# Minibinder replacements against the RapGH repressor

The target is the RapGH repressor from Clostridium.

Target sequence: MDNNIGNNIRKLRIEKNFTQQQLATKSNVSLSALNKYERGERIPKIDTIEKLATALNVQIDYILGYSNFKRFDSQIMQNDIVDLIQLTDNTDKDFAKLTRNIVDTMYLTINKFVRNKDIETLTIIHDLYRQIWQIKILKTNTDNSNLLDIDINTEKHNYEIHKKQINILLDKLYENNKTDTCK

Starting binder sequence: SQEAYIEAFKKSMDEMEENLDKAEDAEDAAEAGDEDAKELAKYYYYRALENLLEILKLLKEIFRFSIER

Backbone model:
């Protein structure tokens, strides 16, 4: 499990065409520590992971390995939605109403922007959903038995990073709508 | 019926997957230097977004039956 973080750092460094020395310098991490992180001999703390993510110009989740989650798979999603339909049929009407309201809200959020091919706004909306999803994964991910060994202080720090990103995206969304009135 | 909406939903999901696969193939070709593939990728992404809108409409109808029971 912990080898995934070191492997991800090394993979991203090579993809960006950095030597270990170049990444160490750019991230303000010692060369010795970076070497140990990449070999899986030492687990970087979250503030070090943030420095590395900034230096590599990637979202922190690429280093944490969350980007390896499954791509769109129609059959898996069909099975999941059929299970959800059965759950809503077998649960009280308040749950069924909430589920339908969530679907309706999703439709209303994107419909106009899809029809107008407003890729900028749709990109901001996608990035917002991604931030919310990453918050949830960091707090409640038990399926892969802790891709990270995160204590509660590290979890809170990760949340604050995602919260700051959400604020930036909300500002972009507000400003983008003002400029789109031009056609 | 709810069953008819579920069948249409499954069909739209399969079409969305096919369009996303074609968009990814076109993106790969564009990255390899085929400039015409950039427009093809955009076409299939728009097709997939249209599938998503239809899927959401179908889900809304499917869950309406759950409320009415």
């Amino acid at each position: 499990m912990d080898n995934n973080i070191g492997n991800n750092i090394r993979k991203l460094r090579i993809e960006k065409n950095f030597t270990q020395q170049q990444l160490a310098t750019k991230s303000n991490v010692s060369l010795s520590a970076l070497n140990k992180y990449e070999r899986g001999e030492r687990i970087p703390k979250i503030d070090t992971i943030e420095k590395l993510a900034t230096a590599l110009n990637v979202q922190i989740d690429y280093i944490l390995g969350y980007s390896n989650f499954k791509r769109f798979d129609s059959q898996i999603m069909q099975n999941d939605i059929v299970d959800l339909i059965q759950l809503t049929d077998n649960t009280d009407k308040d749950f069924a109403k909430l589920t339908r309201n969530i679907v309706d809200t999703m439709y209303l959020t994107i419909n106009k922007f899809v029809r107008n091919k407003d890729i900028e706004t749709l990109t901001i909306i996608h990035d917002l959903y991604r931030q919310i999803w990453q918050i949830k994964i960091l707090k409640t991910n038990t399926d892969n038995s802790n891709l990270l060994d995160i204590d509660i202080n590290t979890e809170k720090h990760n949340y604050e990073i995602h919260k700051k990103q959400i604020n930036i995206l909300l500002d972009k969304l507000y400003e983008n709508n003002k400029t789109d009135t031009c056609k | 019926s709810q069953e008819a909406y579920i069948e249409a939903f499954k069909k739209s999901m399969d079409e969305m997957e096919e369009n996303l696969d074609k968009a990814e193939d076109a993106e790969d070709a564009a990255e390899a230097g085929d400039e015409d593939a950039k427009e093809l990728a955009k076409y299939y992404y728009y097709r997939a977004l249209e599938n998503l809108l239809e899927i959401l409409k179908l889900l809304k109808e499917i869950f309406r039956f759950s409320i009415e029971r």

All structures and binding outcomes here are computed predictions, not measurements.

## The middle of binder helix 2

The first mutant combines K10→L, L56→H and R69→Y in the starting binder, the initial reference. K10 contacts target Q78, L56 lies against target V103, M106, Y107 and I110, and R69 makes a backbone hydrogen bond with target K93. Scoring places the mutant's predicted binding far below the reference. No reliable pose emerges. A polar histidine may suit the hydrophobic patch poorly, though all three replacements could contribute.

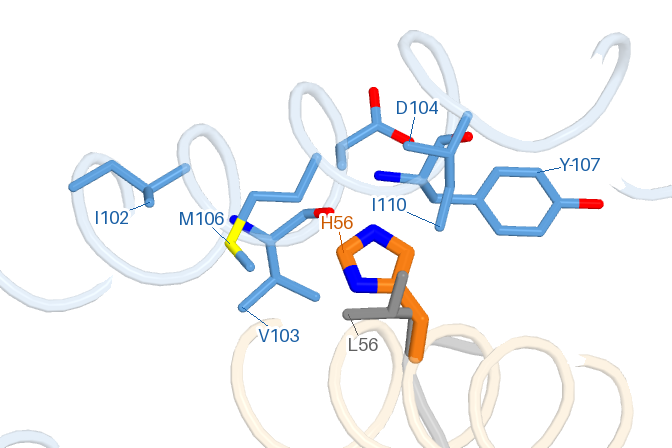
L56→H laid onto the starting pose near target V103, M106, Y107 and I110, with the old side chain gray, the new one orange and target residues blue. Here and below, any dashes link polar atoms that lie close in one sampled model; the description keeps to bonds found in a majority of the models.

D14→N and L56→V alter an aspartate that hydrogen-bonds to target S74 and Q78, and the same central leucine. This variant is predicted to perform worse than the reference. Its placement is uncertain, but the shorter, β-branched valine might not reach the surface that leucine covers.

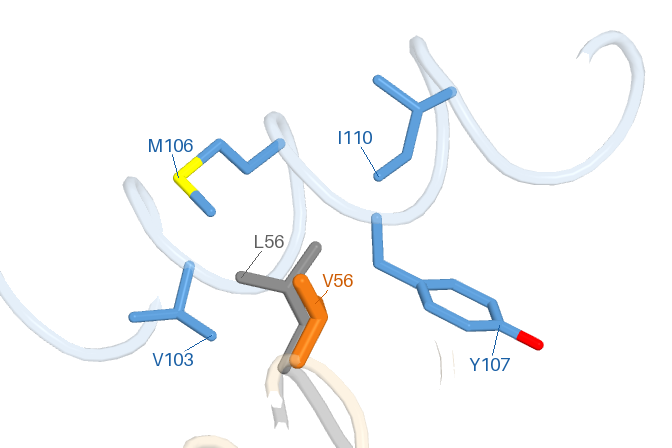
L56→V with target V103, M106, Y107 and I110.

The next mutant pairs L53→F with I55→A. L53 nestles among target Y107, I110, N111, V114 and R115, while I55 has no consistent target contact. The model suggests that the pair leaves affinity much lower than before. It finds no dependable pose. Phenylalanine may crowd the site, or alanine may weaken the binder's own packing.

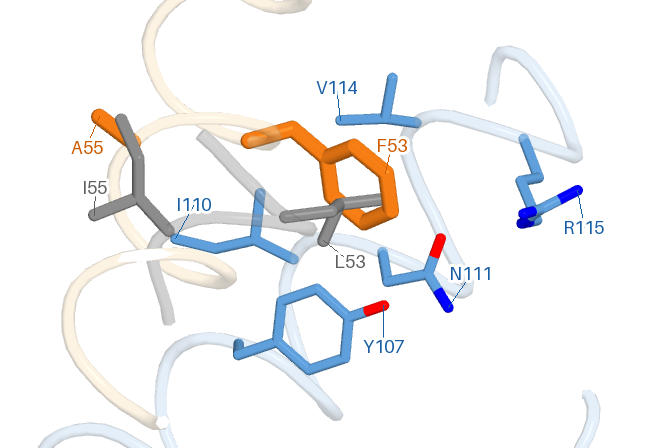
L53→F and I55→A with target Y107, I110, N111, V114 and R115.

L53→F recurs with F63→Y and R69→N. F63 occupies a largely nonpolar site formed by target L84, I85, T88, T99, R100 and V103, and R69 meets target K93. After these replacements, the binder is expected to show a large loss in affinity. The pose is again unresolved. L53→F is common to two poor mutants, although burying a tyrosine hydroxyl could also be costly.

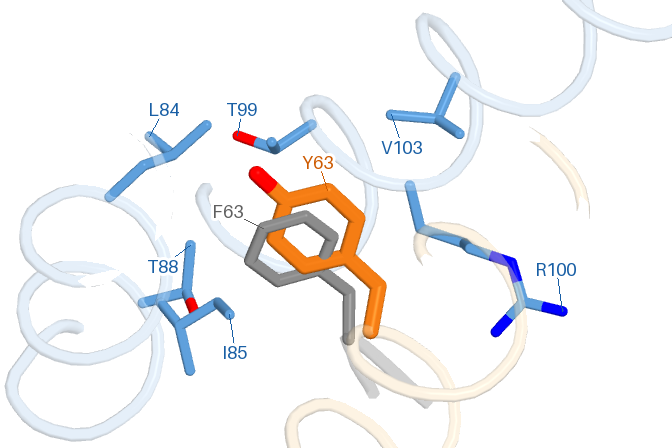
F63→Y with target L84, I85, T88, T99, R100 and V103.

## The margins of the interface

E27→K changes a helix 1 residue with no stable target contact, and Y46→F changes a ring resting on target K117 and I119. Scoring puts predicted binding above the reference, and this mutant becomes the new reference. F46 keeps the same partners, and K27 stays unengaged. A less polar ring may suit target I119, but the contacts do not explain the gain or assign it to either replacement.

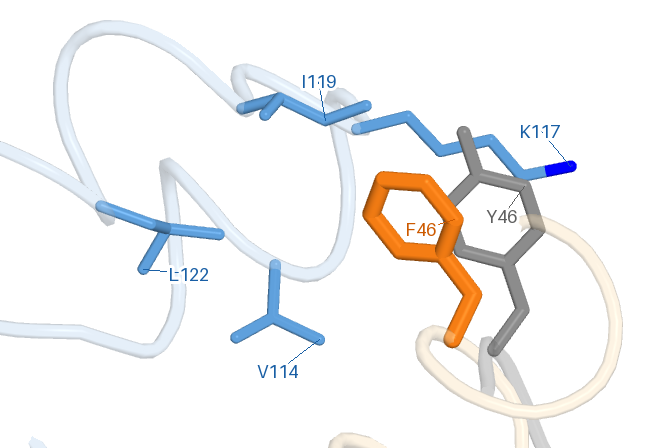
Y46→F with target V114, K117, I119 and L122.

D14→N returns alongside K57→R and R69→K. D14 bonds to target S74 and Q78, and K57 touches target Y107 near the like-charged R115. R69 now hydrogen-bonds to the backbone of target D89 and T91. The variant performs worse than the reference in the prediction. N14 keeps its side-chain bonds, R57 adds one to target Y107, and K69 trades the backbone bonds for a salt bridge with target D89. Arginine's branched tip may serve that backbone better than lysine's single amine.

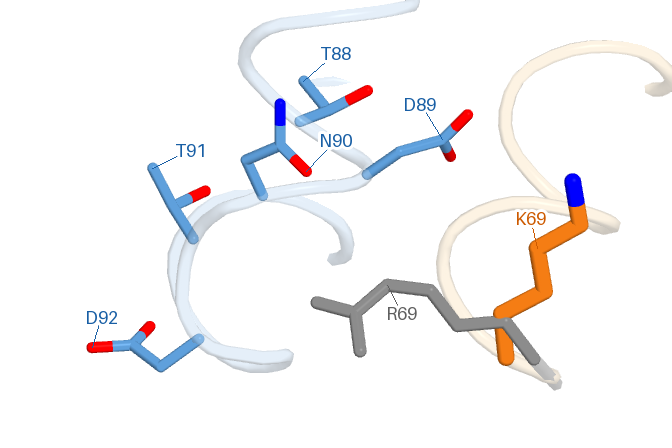
R69→K with target T88, D89, N90, T91 and D92.

Another mutant carries E31→Y, F46→Y and L49→E. E31 has no lasting target contact, F46 rests on target K117 and I119, and L49 touches target V114. The model suggests that affinity ends up far lower than before, and it gives no trustworthy pose. Since Y46 is compatible with the starting pose, a charge placed against target V114 is the likelier problem.

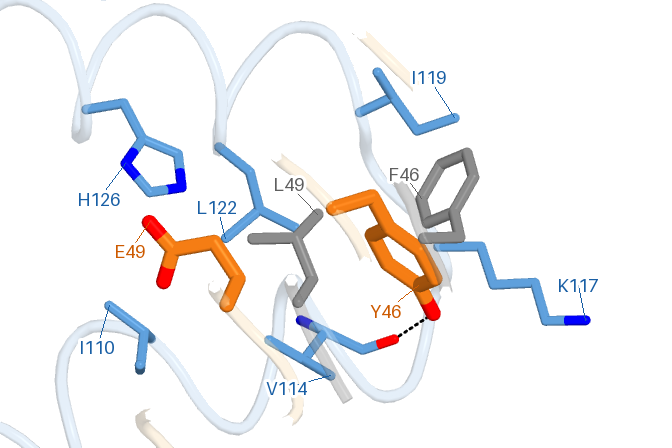
F46→Y and L49→E with target I110, V114, K117, I119 and L122.

F9→Y, K10→D and I62→V come together. F9 lies on target Q78 and I81, K10 on target Q78, and I62 on target I85. The binder is expected to show a large loss in affinity relative to the reference. All three keep their partners, and Y9 adds a hydrogen bond to the backbone of target M77. Binder M13 and D14 lose backbone bonds with target S74, hinting at a shift of helix 1, but these small changes hardly explain the drop.

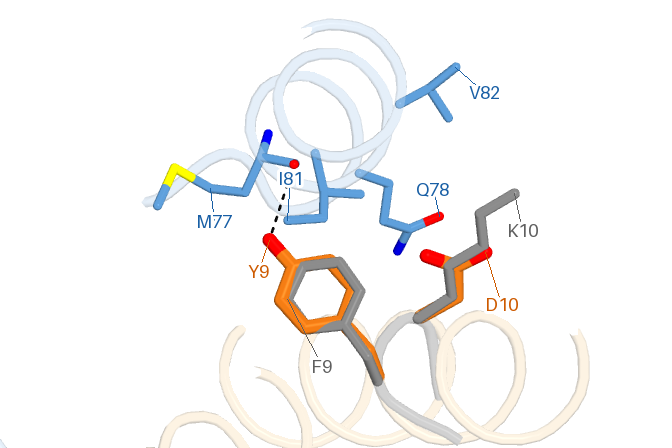
F9→Y and K10→D with target M77, Q78, I81 and V82.

## Binder helix 1 and its polar partners

D14→N is next combined with E24→Y and K60→S. D14 bonds to target S74 and Q78, E24 has no regular partner, and K60 contacts target R100 and V103 and forms a salt bridge with D104. Scoring places predicted binding above the reference, so all three replacements are carried forward.

N14 still bonds to target S74 and Q78, and S60 hydrogen-bonds to target R100 and D104. Y24 settles against target N57, V58 and R71, while binder K27 now reaches target T54 and N57. The larger footprint plausibly helps, as may removing a positive charge beside target R100, though neither effect is isolated.

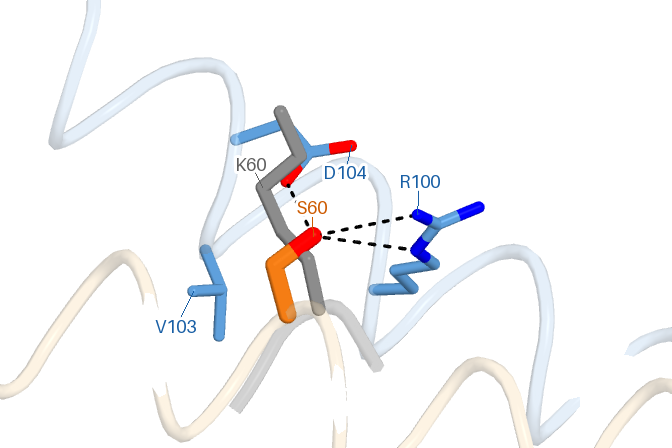
K60→S with target R100, V103 and D104.

The following mutant pairs D28→G with I62→P. In the updated reference, D28 forms salt bridges with target K16 and R71 and a hydrogen bond with N57, while I62 touches target I85. Against the target, the variant is predicted to perform far worse. No pose is well supported. Glycine removes the carboxylate and proline tends to break helices, so either could be responsible.

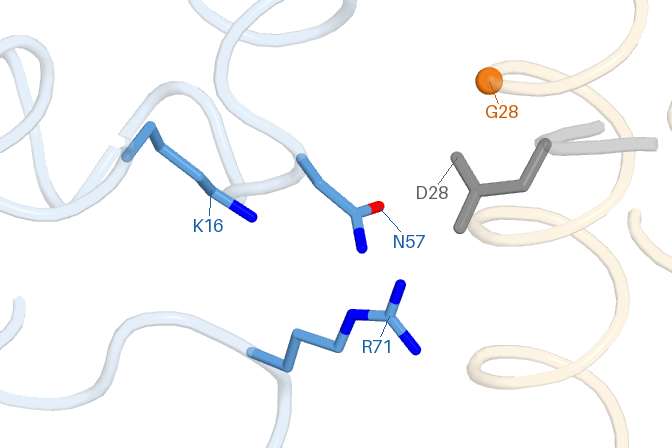
D28→G with target K16, N57 and R71.

F9→E, D25→N and L56→M alter three contact sites. F9 lies on target Q78 and I81, D25 pairs with target R71, and L56 covers target V103, M106 and Y107. The model suggests that affinity stays about where it was, and the reference is unchanged. E9 hydrogen-bonds to target Q78 and still touches I81, N25 holds target R71 by a hydrogen bond, and M56 exchanges target V103 for I110. Flexible methionine appears to fit, although gains and losses may be cancelling.

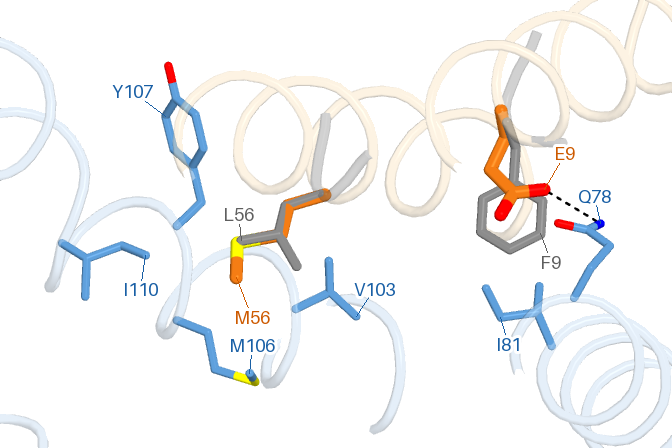
L56→M and F9→E with target Q78, I81, V103, M106, Y107 and I110.

Q2→K and E31→D lie at opposite ends of helix 1. Q2 only grazes target I85 and D89, and E31 now forms a salt bridge with target K26. After these replacements, the binder is expected to gain affinity, and it becomes the reference. D31 keeps its bridge, K2 takes over from binder R69 in pairing with target D89, and binder D21 gains a bridge to target R71. Better charge pairing along the helix is a plausible cause.

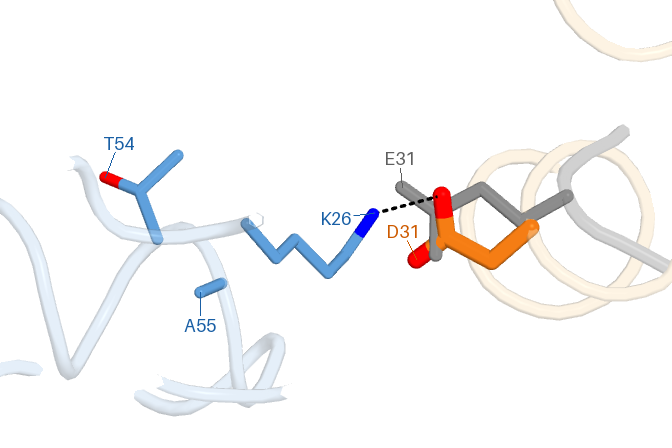
E31→D with target K26, T54 and A55.

## Binder helix 2 and the C-terminal tail

L56→Y and I67→L change the leucine on target V103, M106 and Y107 and the isoleucine on target A96, K97 and R100. Scoring places predicted binding below the reference. Y56 additionally reaches target I110, L67 moves from target R100 toward K93, and binder R69 no longer rests on target K93. The ring may be too bulky, or the helix end may sit less well.

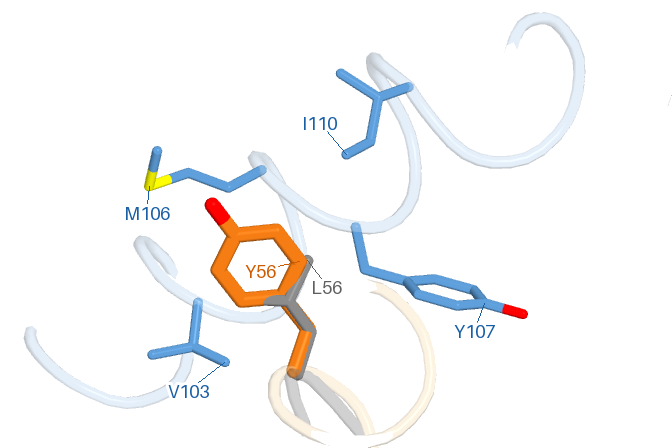
L56→Y with target V103, M106, Y107 and I110.

D25→N reappears with L49→T. D25 forms a salt bridge with target R71, and L49 touches target V114. This variant is predicted to perform worse than the reference. N25 makes only a hydrogen bond to target R71, T49 contacts target V114 and L122, and binder L53 loses target R115. Because D25→N also occurs in a neutral mutant, suspicion leans toward polar threonine on a hydrophobic surface.

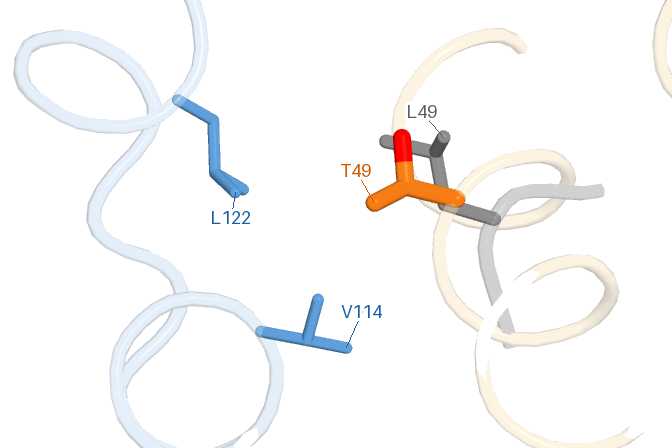
L49→T with target V114 and L122.

L49→F and I67→W enlarge the residues facing target V114 and target A96, K97 and R100, respectively. The model suggests that they leave affinity far lower than before. F49 gains no partner, while W67 trades target R100 for K93 and binder R69 stops leaning on that lysine. Binder D21 also loses a backbone bond with target R71. The rings may keep the helices from seating closely.

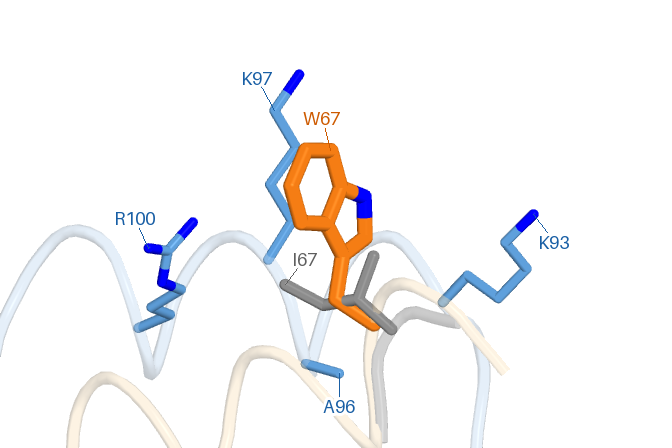
I67→W with target K93, A96, K97 and R100.

K10→N and S66→L replace a lysine touching target Q78 and a serine that hydrogen-bonds to target T88 and D89. The binder is expected to show a large loss in affinity. N10 still touches target Q78, and L66 lies against target I85, T88 and D89 without the serine's bonds. Binder R69 takes over the bridge to target D89 from K2. Losing a small polar anchor is a likely cause, though N10 may contribute.

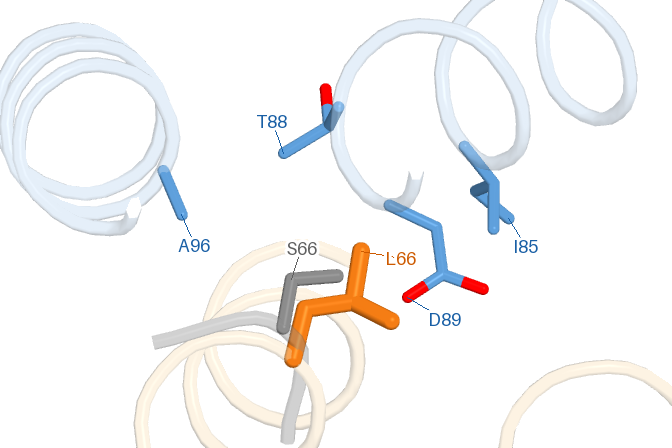
S66→L with target I85, T88, D89 and A96.

E61→K and S66→K change a glutamate that just brushes target R100 and the same serine at target T88 and D89. Scoring puts predicted binding below the reference. K61 finds no stable partner. K66 leaves target T88, touches A96 and bonds to the backbone of D89 and T91, where binder R69 loses its hold. The long lysine seems to displace existing contacts more than it adds new ones.

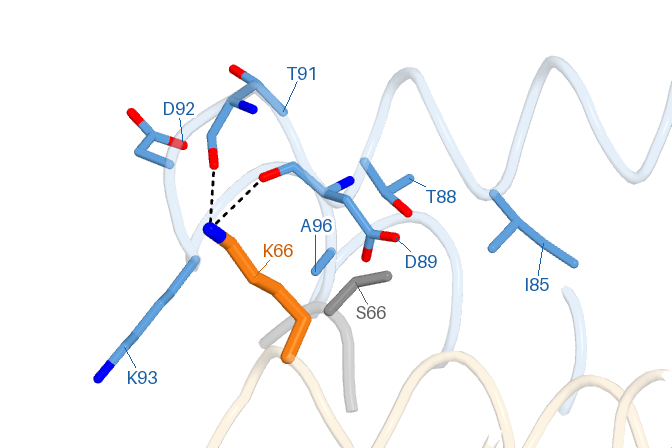
S66→K with target I85, T88, D89, T91, K93 and A96.

## The resulting interface

The best design carries Q2→K, D14→N, E24→Y, E27→K, E31→D, Y46→F and K60→S. Its predicted binding is far better than that of the starting binder, and its interface is modelled with confidence.

Final binder sequence: SKEAYIEAFKKSMNEMEENLDKAYDAKDAADAGDEDAKELAKYYYFRALENLLEILKLLSEIFRFSIER

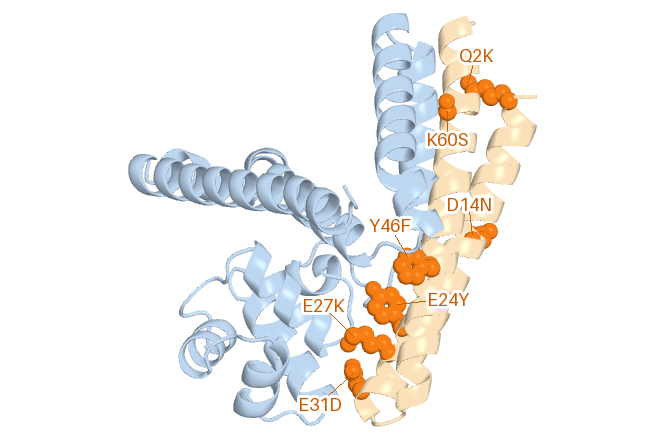
The whole final complex, with the target pale blue, the binder pale orange and side chains that differ from the start as orange spheres.

The predictions favor a hydrophobic stripe on binder helix 2. L49, L53 and L56 cover the target helix from V103 to V114, F46 meets target I119, and F63 and I67 fill the area around target L84, A96 and R100. Leucine suits binder positions 49, 53 and 56, with methionine apparently tolerated at 56. On helix 1, M13, M16 and L20 rest on target F72, although no mutant tests them.

Around this core, the predictions favor matched polar groups. Binder D21, D25, D28 and D31 face target R71, K16 and K26, with Y24 lying on the target's N57 loop. Binder N14 bonds to target S74 and Q78, and S60 to target R100 and D104. Binder K2, S66 and R69 converge on target D89.

Most of these preferences are inferred from combined replacements. With that caveat, the predictions argue against aromatic or polar residues at binder positions 49, 53 and 56, large side chains at 66, tryptophan at 67, and glycine or proline within the contact helices.